# Side-chain replacements in a minibinder against a Zn-ribbon OB-fold protein

The target is a Zn-ribbon domain-containing OB-fold protein from Pseudomonadota: MADGRAIQPPLKAYEDALNRGEIIYQECGDCEHVAFYPRLVCPECGSTNVEYKPSAGKGEIYTRTVIHSRNRDPYNVVLIDMDEGFRIMSTVEDAPNDDVQIGMRVELKTVYPVEEPNAKAGQLPKHVFRPECG

The starting design is a 77-residue minibinder: QEYPDFRFKFQAKDKGEEIGEGPPSPDDPDPEFKVKVGGKDLKLKARLDRENKLLTFTLYDDKDNPIQVQTRKVDLD

Structure prediction before any mutation:
Amino acid sequence: MADGRAIQPPLKAYEDALNRGEIIYQECGDCEHVAFYPRLVCPECGSTNVEYKPSAGKGEIYTRTVIHSRNRDPYNVVLIDMDEGFRIMSTVEDAPNDDVQIGMRVELKTVYPVEEPNAKAGQLPKHVFRPECG
Amino acid sequence: QEYPDFRFKFQAKDKGEEIGEGPPSPDDPDPEFKVKVGGKDLKLKARLDRENKLLTFTLYDDKDNPIQVQTRKVDLD
């Protein structure tokens, strides 16, 4: 898109990918550093030669917690080491919370759209993971 | 006290990471946890919006930039 169109802002690129059901990540063309959060420059070497790539959506749980509420079913929050070399925060569905453990293989299940009124607050679509099939 | 409207305990792969417990209190709505990512300390903040009944986790990089946010509804009294 070099025909006079501005380069898409990093956050917009990430949001657009989420709306397509995809997670993107950043790879530096000069030092090959992989980063999750989209930026205009590589956080490792300062290069502006960065590329946004779609993730295959597979990884391994690095950390976990389970949120308990009095009147709601418990849910989990995890950090996932993605196979591409970046780390992402998400939640795991299609398994009991007790089965969501460090070291478990997971894959992207879906991306839920933002519900009103949170859409006005600038909230992004929410990706969720599930145990890796196979 | 120990089990108000909700609670959580964050566990990390590494024992060396600081683990926090909830809920965030009205007097400290932004409790912080340190999580090591690739050998670096990262901050994870939990923020409770009592008016909207939302619990927000924000992950920060080692330069204090927010890099990811997750928000979930919670029950309050």

The binder's first strand pairs with a target strand running through Y62 to H68. Its third, fifth and sixth strands cover a nonpolar patch made by target I67, V77, L79 and M89. All structures and changes in binding here come from computation, not measurement.

Target residues are labelled as such; all others belong to the binder. Each trial alters the parent, the best design so far.

## Trial 1: V37P/Q70M

What follows from a loop proline and a methionine in strand 6?

Prediction: Binding is improved, and both replacements are kept. Q70 touched target M89 and hydrogen-bonded to the backbone of target S90. M70 gives up that bond but lies against both residues and target V77, plausibly suiting this greasy surface. P37 only grazes target Y62, whereas V37 rested on target R87.

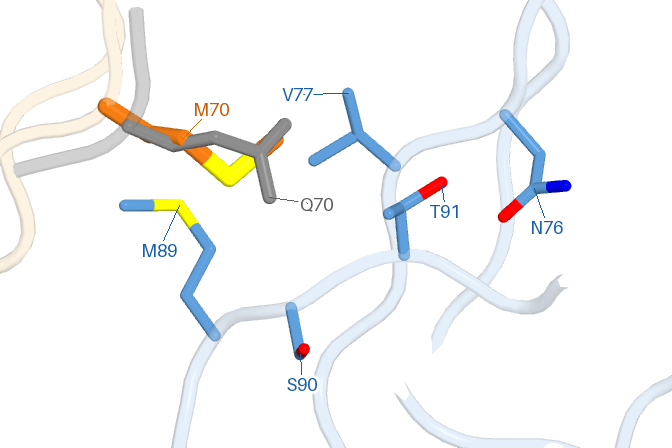
Q70M beside target V77, M89 and S90, with the old side chain gray, the new one orange and target residues blue. In every panel, a dashed line is a polar contact in that particular model; some don't hold up in repeat predictions, and the text doesn't count them.

## Trial 2: K9E/V35F/T56V/R72E

What if two basic residues become glutamates, alongside a new phenylalanine and valine?

Prediction: Binding is greatly improved, and this becomes the parent. Binder E72 retains the arginine's contact with target Y75 and adds salt bridges to target R72 and K126, suggesting a better charge match. F35 extends the valine's packing on target Y62 and L79 to target T63. E9 pairs backbones with target V66, where K9 bonded to target T65. Position 56 makes no lasting contact. No single replacement can take the credit.

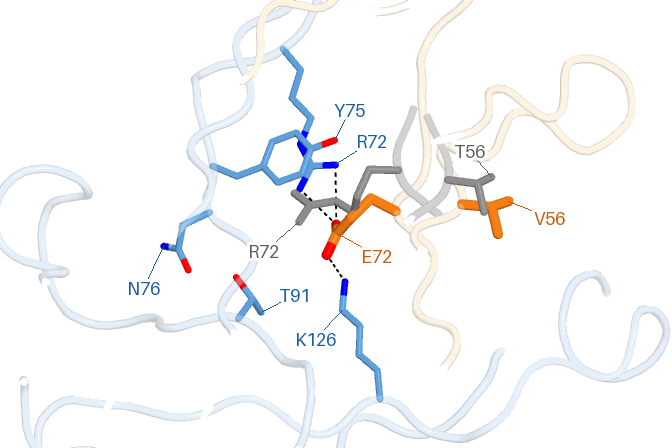
R72E and T56V, shown with target R72, Y75 and K126.

## Trial 3: E9Q/K13R/K36R/P37V

How does the binder fare with a neutral residue 9, two new arginines and valine back at 37?

Prediction: Binding is sharply reduced, so the parent stays. R13 preserves the lysine's salt bridge to target E60, and the other three also keep their contacts. Elsewhere, D14 leaves target Y62 and Q11 leaves target I102, but these losses hardly explain so large a drop.

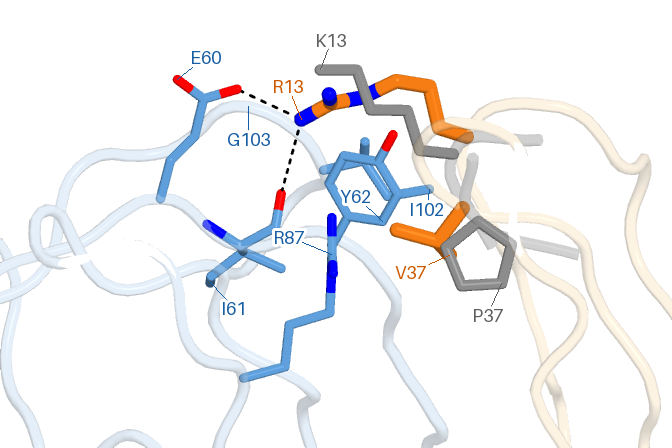
K13R and P37V near target E60, Y62, R87 and I102.

## Trial 4: E9V/A12D

Does it matter if strand 1 carries its acid at 12 instead of 9?

Prediction: Binding is reduced, and neither replacement is kept. V9 trades the backbone pairing with target V66 for a bond to target T65 and loses target H68. D12 touches target Y62, where alanine touched target T63. The paired strands may fit less well.

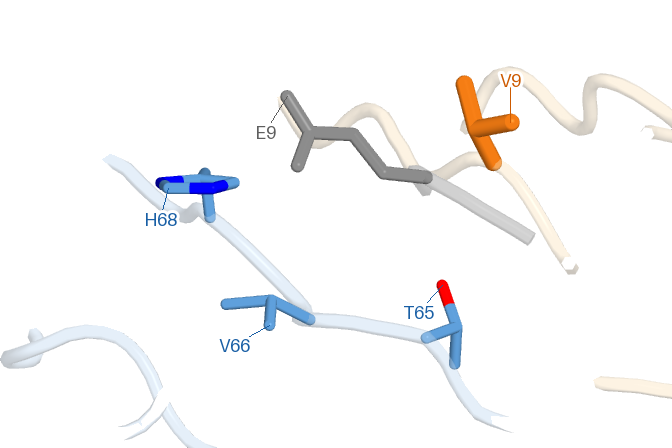
E9V alongside target T65, V66 and H68.

## Trial 5: F57Y/D77N

What do a ring hydroxyl in strand 5 and a terminal asparagine bring?

Prediction: Binding is strongly reduced, and the parent stands. Y57 still meets target I67, V77 and M89 and adds target Y75, while N77 turns a glancing contact with target N71 into a hydrogen bond. Added contacts can mislead: burying a hydroxyl among nonpolar groups may cost more than they return.

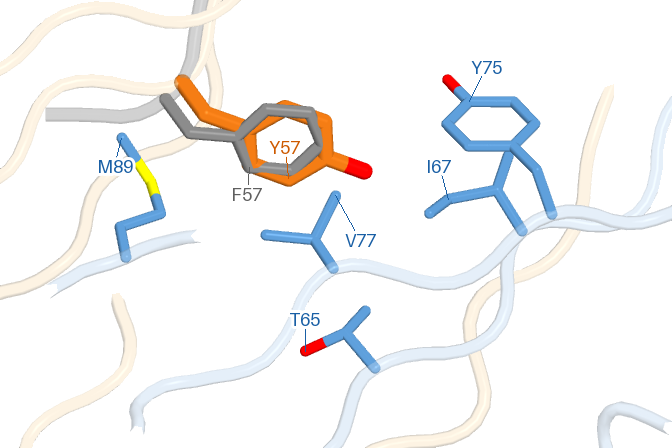
F57Y among target I67, Y75, V77 and M89.

## Trial 6: F8L/N65R

What about leucine for phenylalanine in strand 1, with an arginine in a loop?

Prediction: Binding is improved, making this the parent. L8 sits against target T65 and I67 just as F8 did, and neither residue at 65 holds a target contact. The contacts leave the gain unexplained.

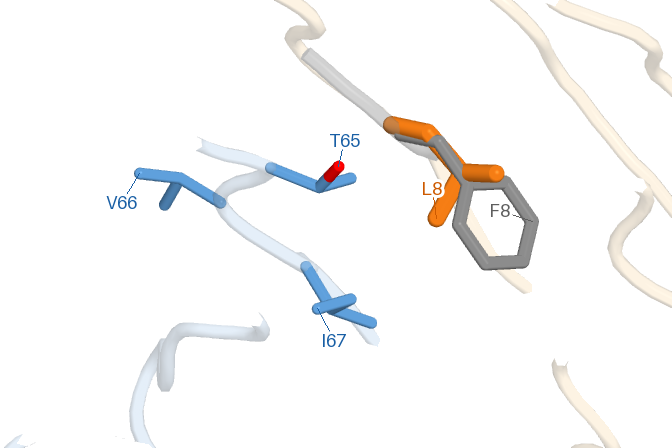
F8L next to target T65, V66 and I67.

## Trial 7: L8R/F10L/F35L/E72M

Suppose residue 8 gains a charge, residue 72 loses one, and two rings become leucines?

Prediction: Binding is greatly reduced, and the variant is dropped. It cannot be placed reliably, so its contacts are unknown. Methionine cannot form the salt bridges of E72, and arginine probably suits target I67 poorly.

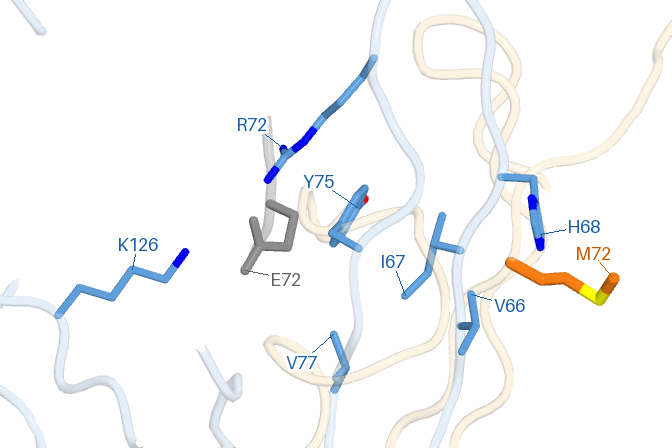
E72M laid onto the parent's pose, near target R72, Y75 and K126.

## Trial 8: L8E/L76G

What happens when two leucines give way to glutamate and glycine?

Prediction: Binding is much reduced, leaving the parent in place. E8 loses the leucine's hold on target T65 and I67, the binder shifts, and backbone bonds to target V66 and H68 disappear. G76 bonds to target N71 instead of target R70. A charge at 8 may disrupt the strand pairing.

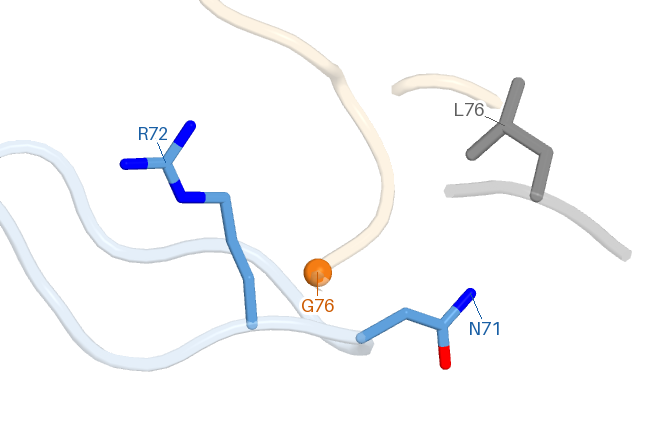
L76G by target N71 and R72, with the parent laid onto the new pose.

## Trial 9: F10D/Q11N/Q68Y/E72W

How do short polar residues in strand 1 combine with aromatics in strand 6?

Prediction: Binding is heavily reduced, and nothing carries forward. No trustworthy pose emerges. Possible causes include losing the packing of F10 on target T63, the bonds from Q68 to the backbone of target R87 and M89, or the charge of E72.

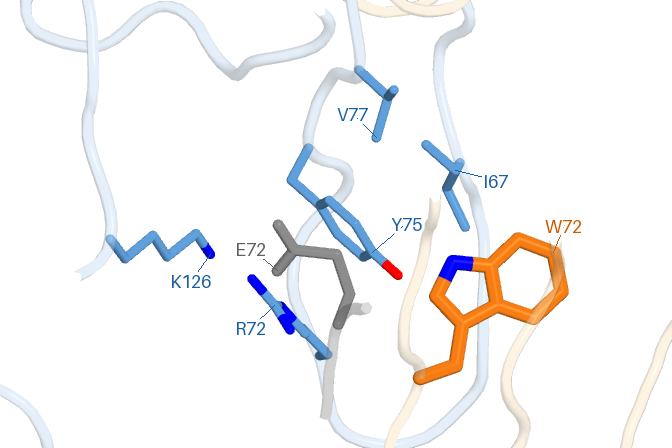
E72W superimposed on the parent's pose, with target R72, Y75 and K126.

## Trial 10: K13R/F35Y/N52Q/K73A

What comes of three conservative replacements and a lysine trimmed to alanine?

Prediction: Binding is greatly reduced, and the parent remains. The pose is too uncertain to assign contacts. One candidate cause is the hydroxyl at 35, added to a ring that lay against nonpolar target L79.

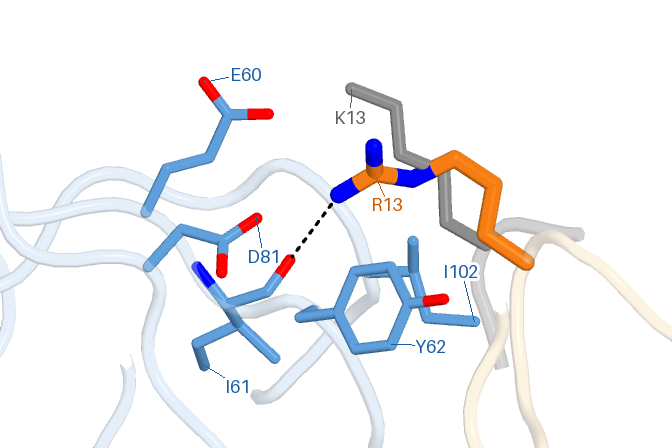
K13R with target E60, Y62 and I102.

## Trial 11: F35R/L76M

How does arginine serve in strand 3, together with methionine in the tail?

Prediction: Binding is steeply reduced, so both are discarded. Neither new residue keeps a stable contact, whereas F35 covered target Y62, T63 and L79 and L76 bonded to target R70. A flexible, charged side chain seems a poor substitute for the ring.

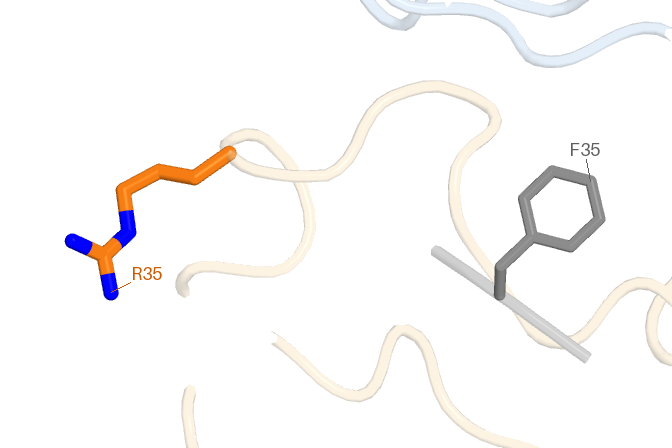
F35R with the parent laid onto the new pose and no target residue near enough to draw.

## Trial 12: K13I/L76Q

What if loop residue 13 turns nonpolar while residue 76 turns polar?

Prediction: The pair leaves binding much reduced and is not kept. I13 still touches target I102 but loses the salt bridge to target E60 and the backbone pairing with target Y62. New bonds from Q76 to target N71 and D73 apparently do not compensate.

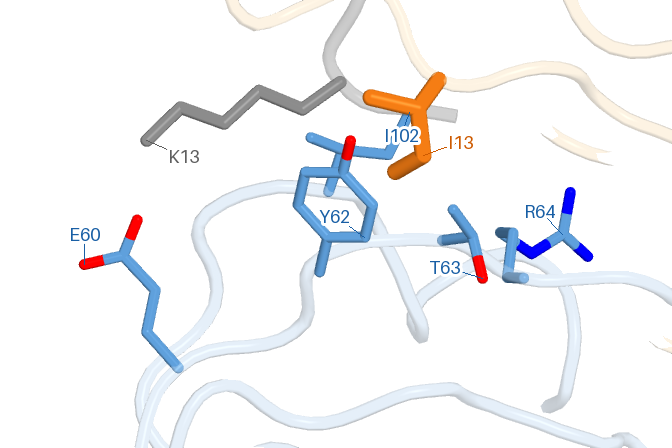
K13I beside target E60, Y62 and I102.

## Trial 13: R7L/F10T/G38F/D75E

What results from moving a phenylalanine from 10 to 38, with leucine at 7 and glutamate at 75?

Prediction: Binding is strongly reduced, and the parent is retained. F38 reaches target L79 and T63, the latter formerly met by F10, while T10 hydrogen-bonds to target T65. L7 and E75 keep their partners, but K13 loses its bonds to target E60 and Y62. Bulk in place of glycine may displace this end of the interface.

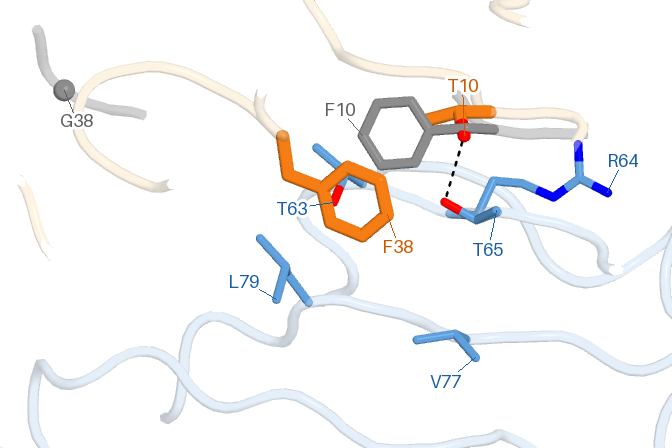
G38F and F10T near target T63, T65 and L79, with the parent laid onto the new pose.

## Trial 14: D14Q/F35L

What is the effect of a loop glutamine and a leucine in strand 3?

Prediction: Binding is sharply reduced, and both are set aside. The binder shifts, Q14 loses the aspartate's hydrogen bond to target Y62, and L35 merely brushes target T65. Being nonpolar may not be enough at 35, where the broad ring spanned target Y62, T63 and L79.

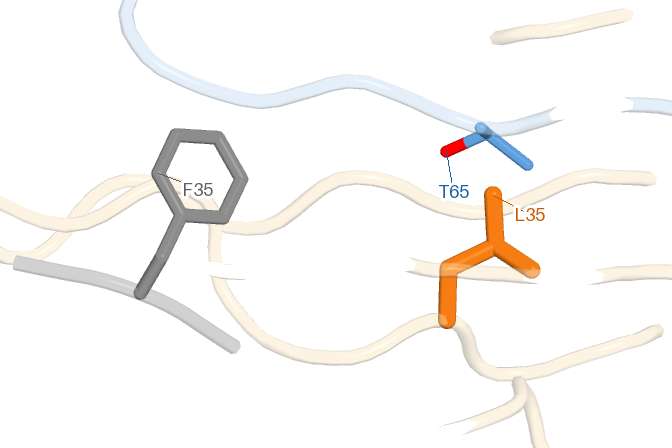
F35L near target T65, with the parent laid onto the new pose.

## Trial 15: M70L/L76D

How do a branched side chain at 70 and an acid at 76 compare with the parent?

Prediction: With these two, binding is greatly reduced, and the parent stays. L70 keeps target V77 and M89 but exchanges target S90 for target K126, and Q68 loses its bond to target R87. D76 gains a salt bridge to target R72, which may be worth little on a loop. The contacts give no clear cause.

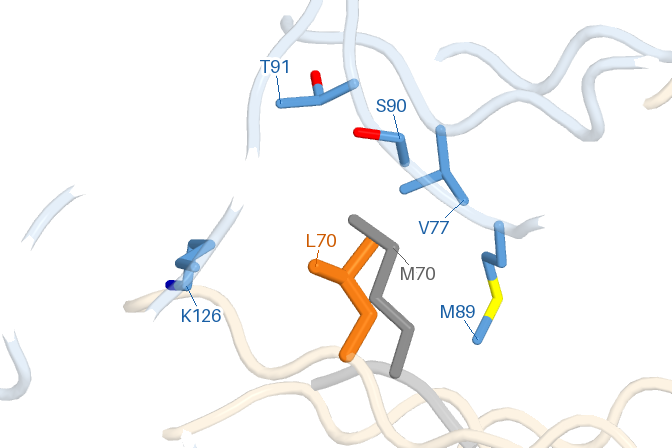
M70L among target V77, M89, S90 and K126.

## Trial 16: L59W/D75N

What does tryptophan in strand 5 do, paired with asparagine in the tail?

Prediction: Binding is heavily reduced, so neither is adopted. W59 adds target R87 and M89 to the leucine's contact with target L79, but D14 and F35 stop packing against target Y62, perhaps because the large ring props the surfaces apart. N75 only skims target N71, to which D75 was bonded.

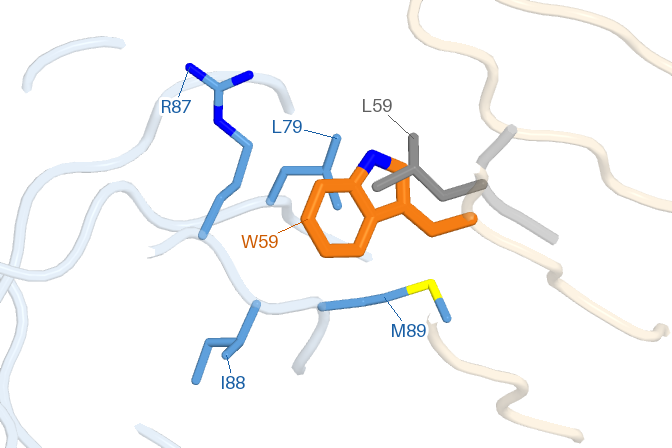
L59W against target L79, R87 and M89.

## The resulting design

The best design comes from trial 6 and carries F8L/K9E/V35F/V37P/T56V/N65R/Q70M/R72E. Its predicted binding is greatly improved over the start, and its interface is modelled with confidence.

Its sequence is: QEYPDFRLEFQAKDKGEEIGEGPPSPDDPDPEFKFKPGGKDLKLKARLDRENKLLVFTLYDDKDRPIQVMTEKVDLD

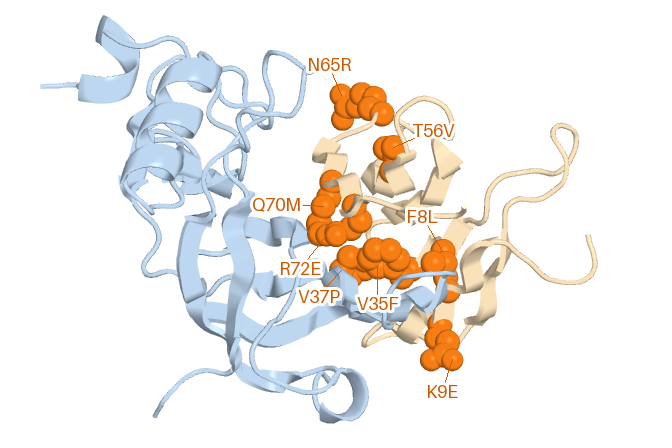
The whole final complex, with the target pale blue, the binder pale orange and side chains that differ from the start as orange spheres.

## What this target wants

Because replacements always came in groups, preferences at single positions are inferences. The predictions favor a binder strand whose residues 7, 9, 11 and 13 pair with the backbone of target H68, V66, R64 and Y62. Along it they favor leucine at 8, glutamate at 9 and phenylalanine at 10, followed by lysine at 13 for target E60 and aspartate at 14 for target Y62.

Over the nonpolar patch, they favor F35, F57, L59 and M70, with P37 alongside and Q68 bonding to the target backbone. Near target R72 and K126, they favor glutamate at binder position 72.

They disfavor designs with a charge at 8, a hydroxyl on the ring at 35 or 57, no ring at 10 or 35, or extra bulk at 38 or 59. New polar contacts from the tail never rescued a variant, so the predictions favor preserving the paired strand and nonpolar core over adding bonds at the edge.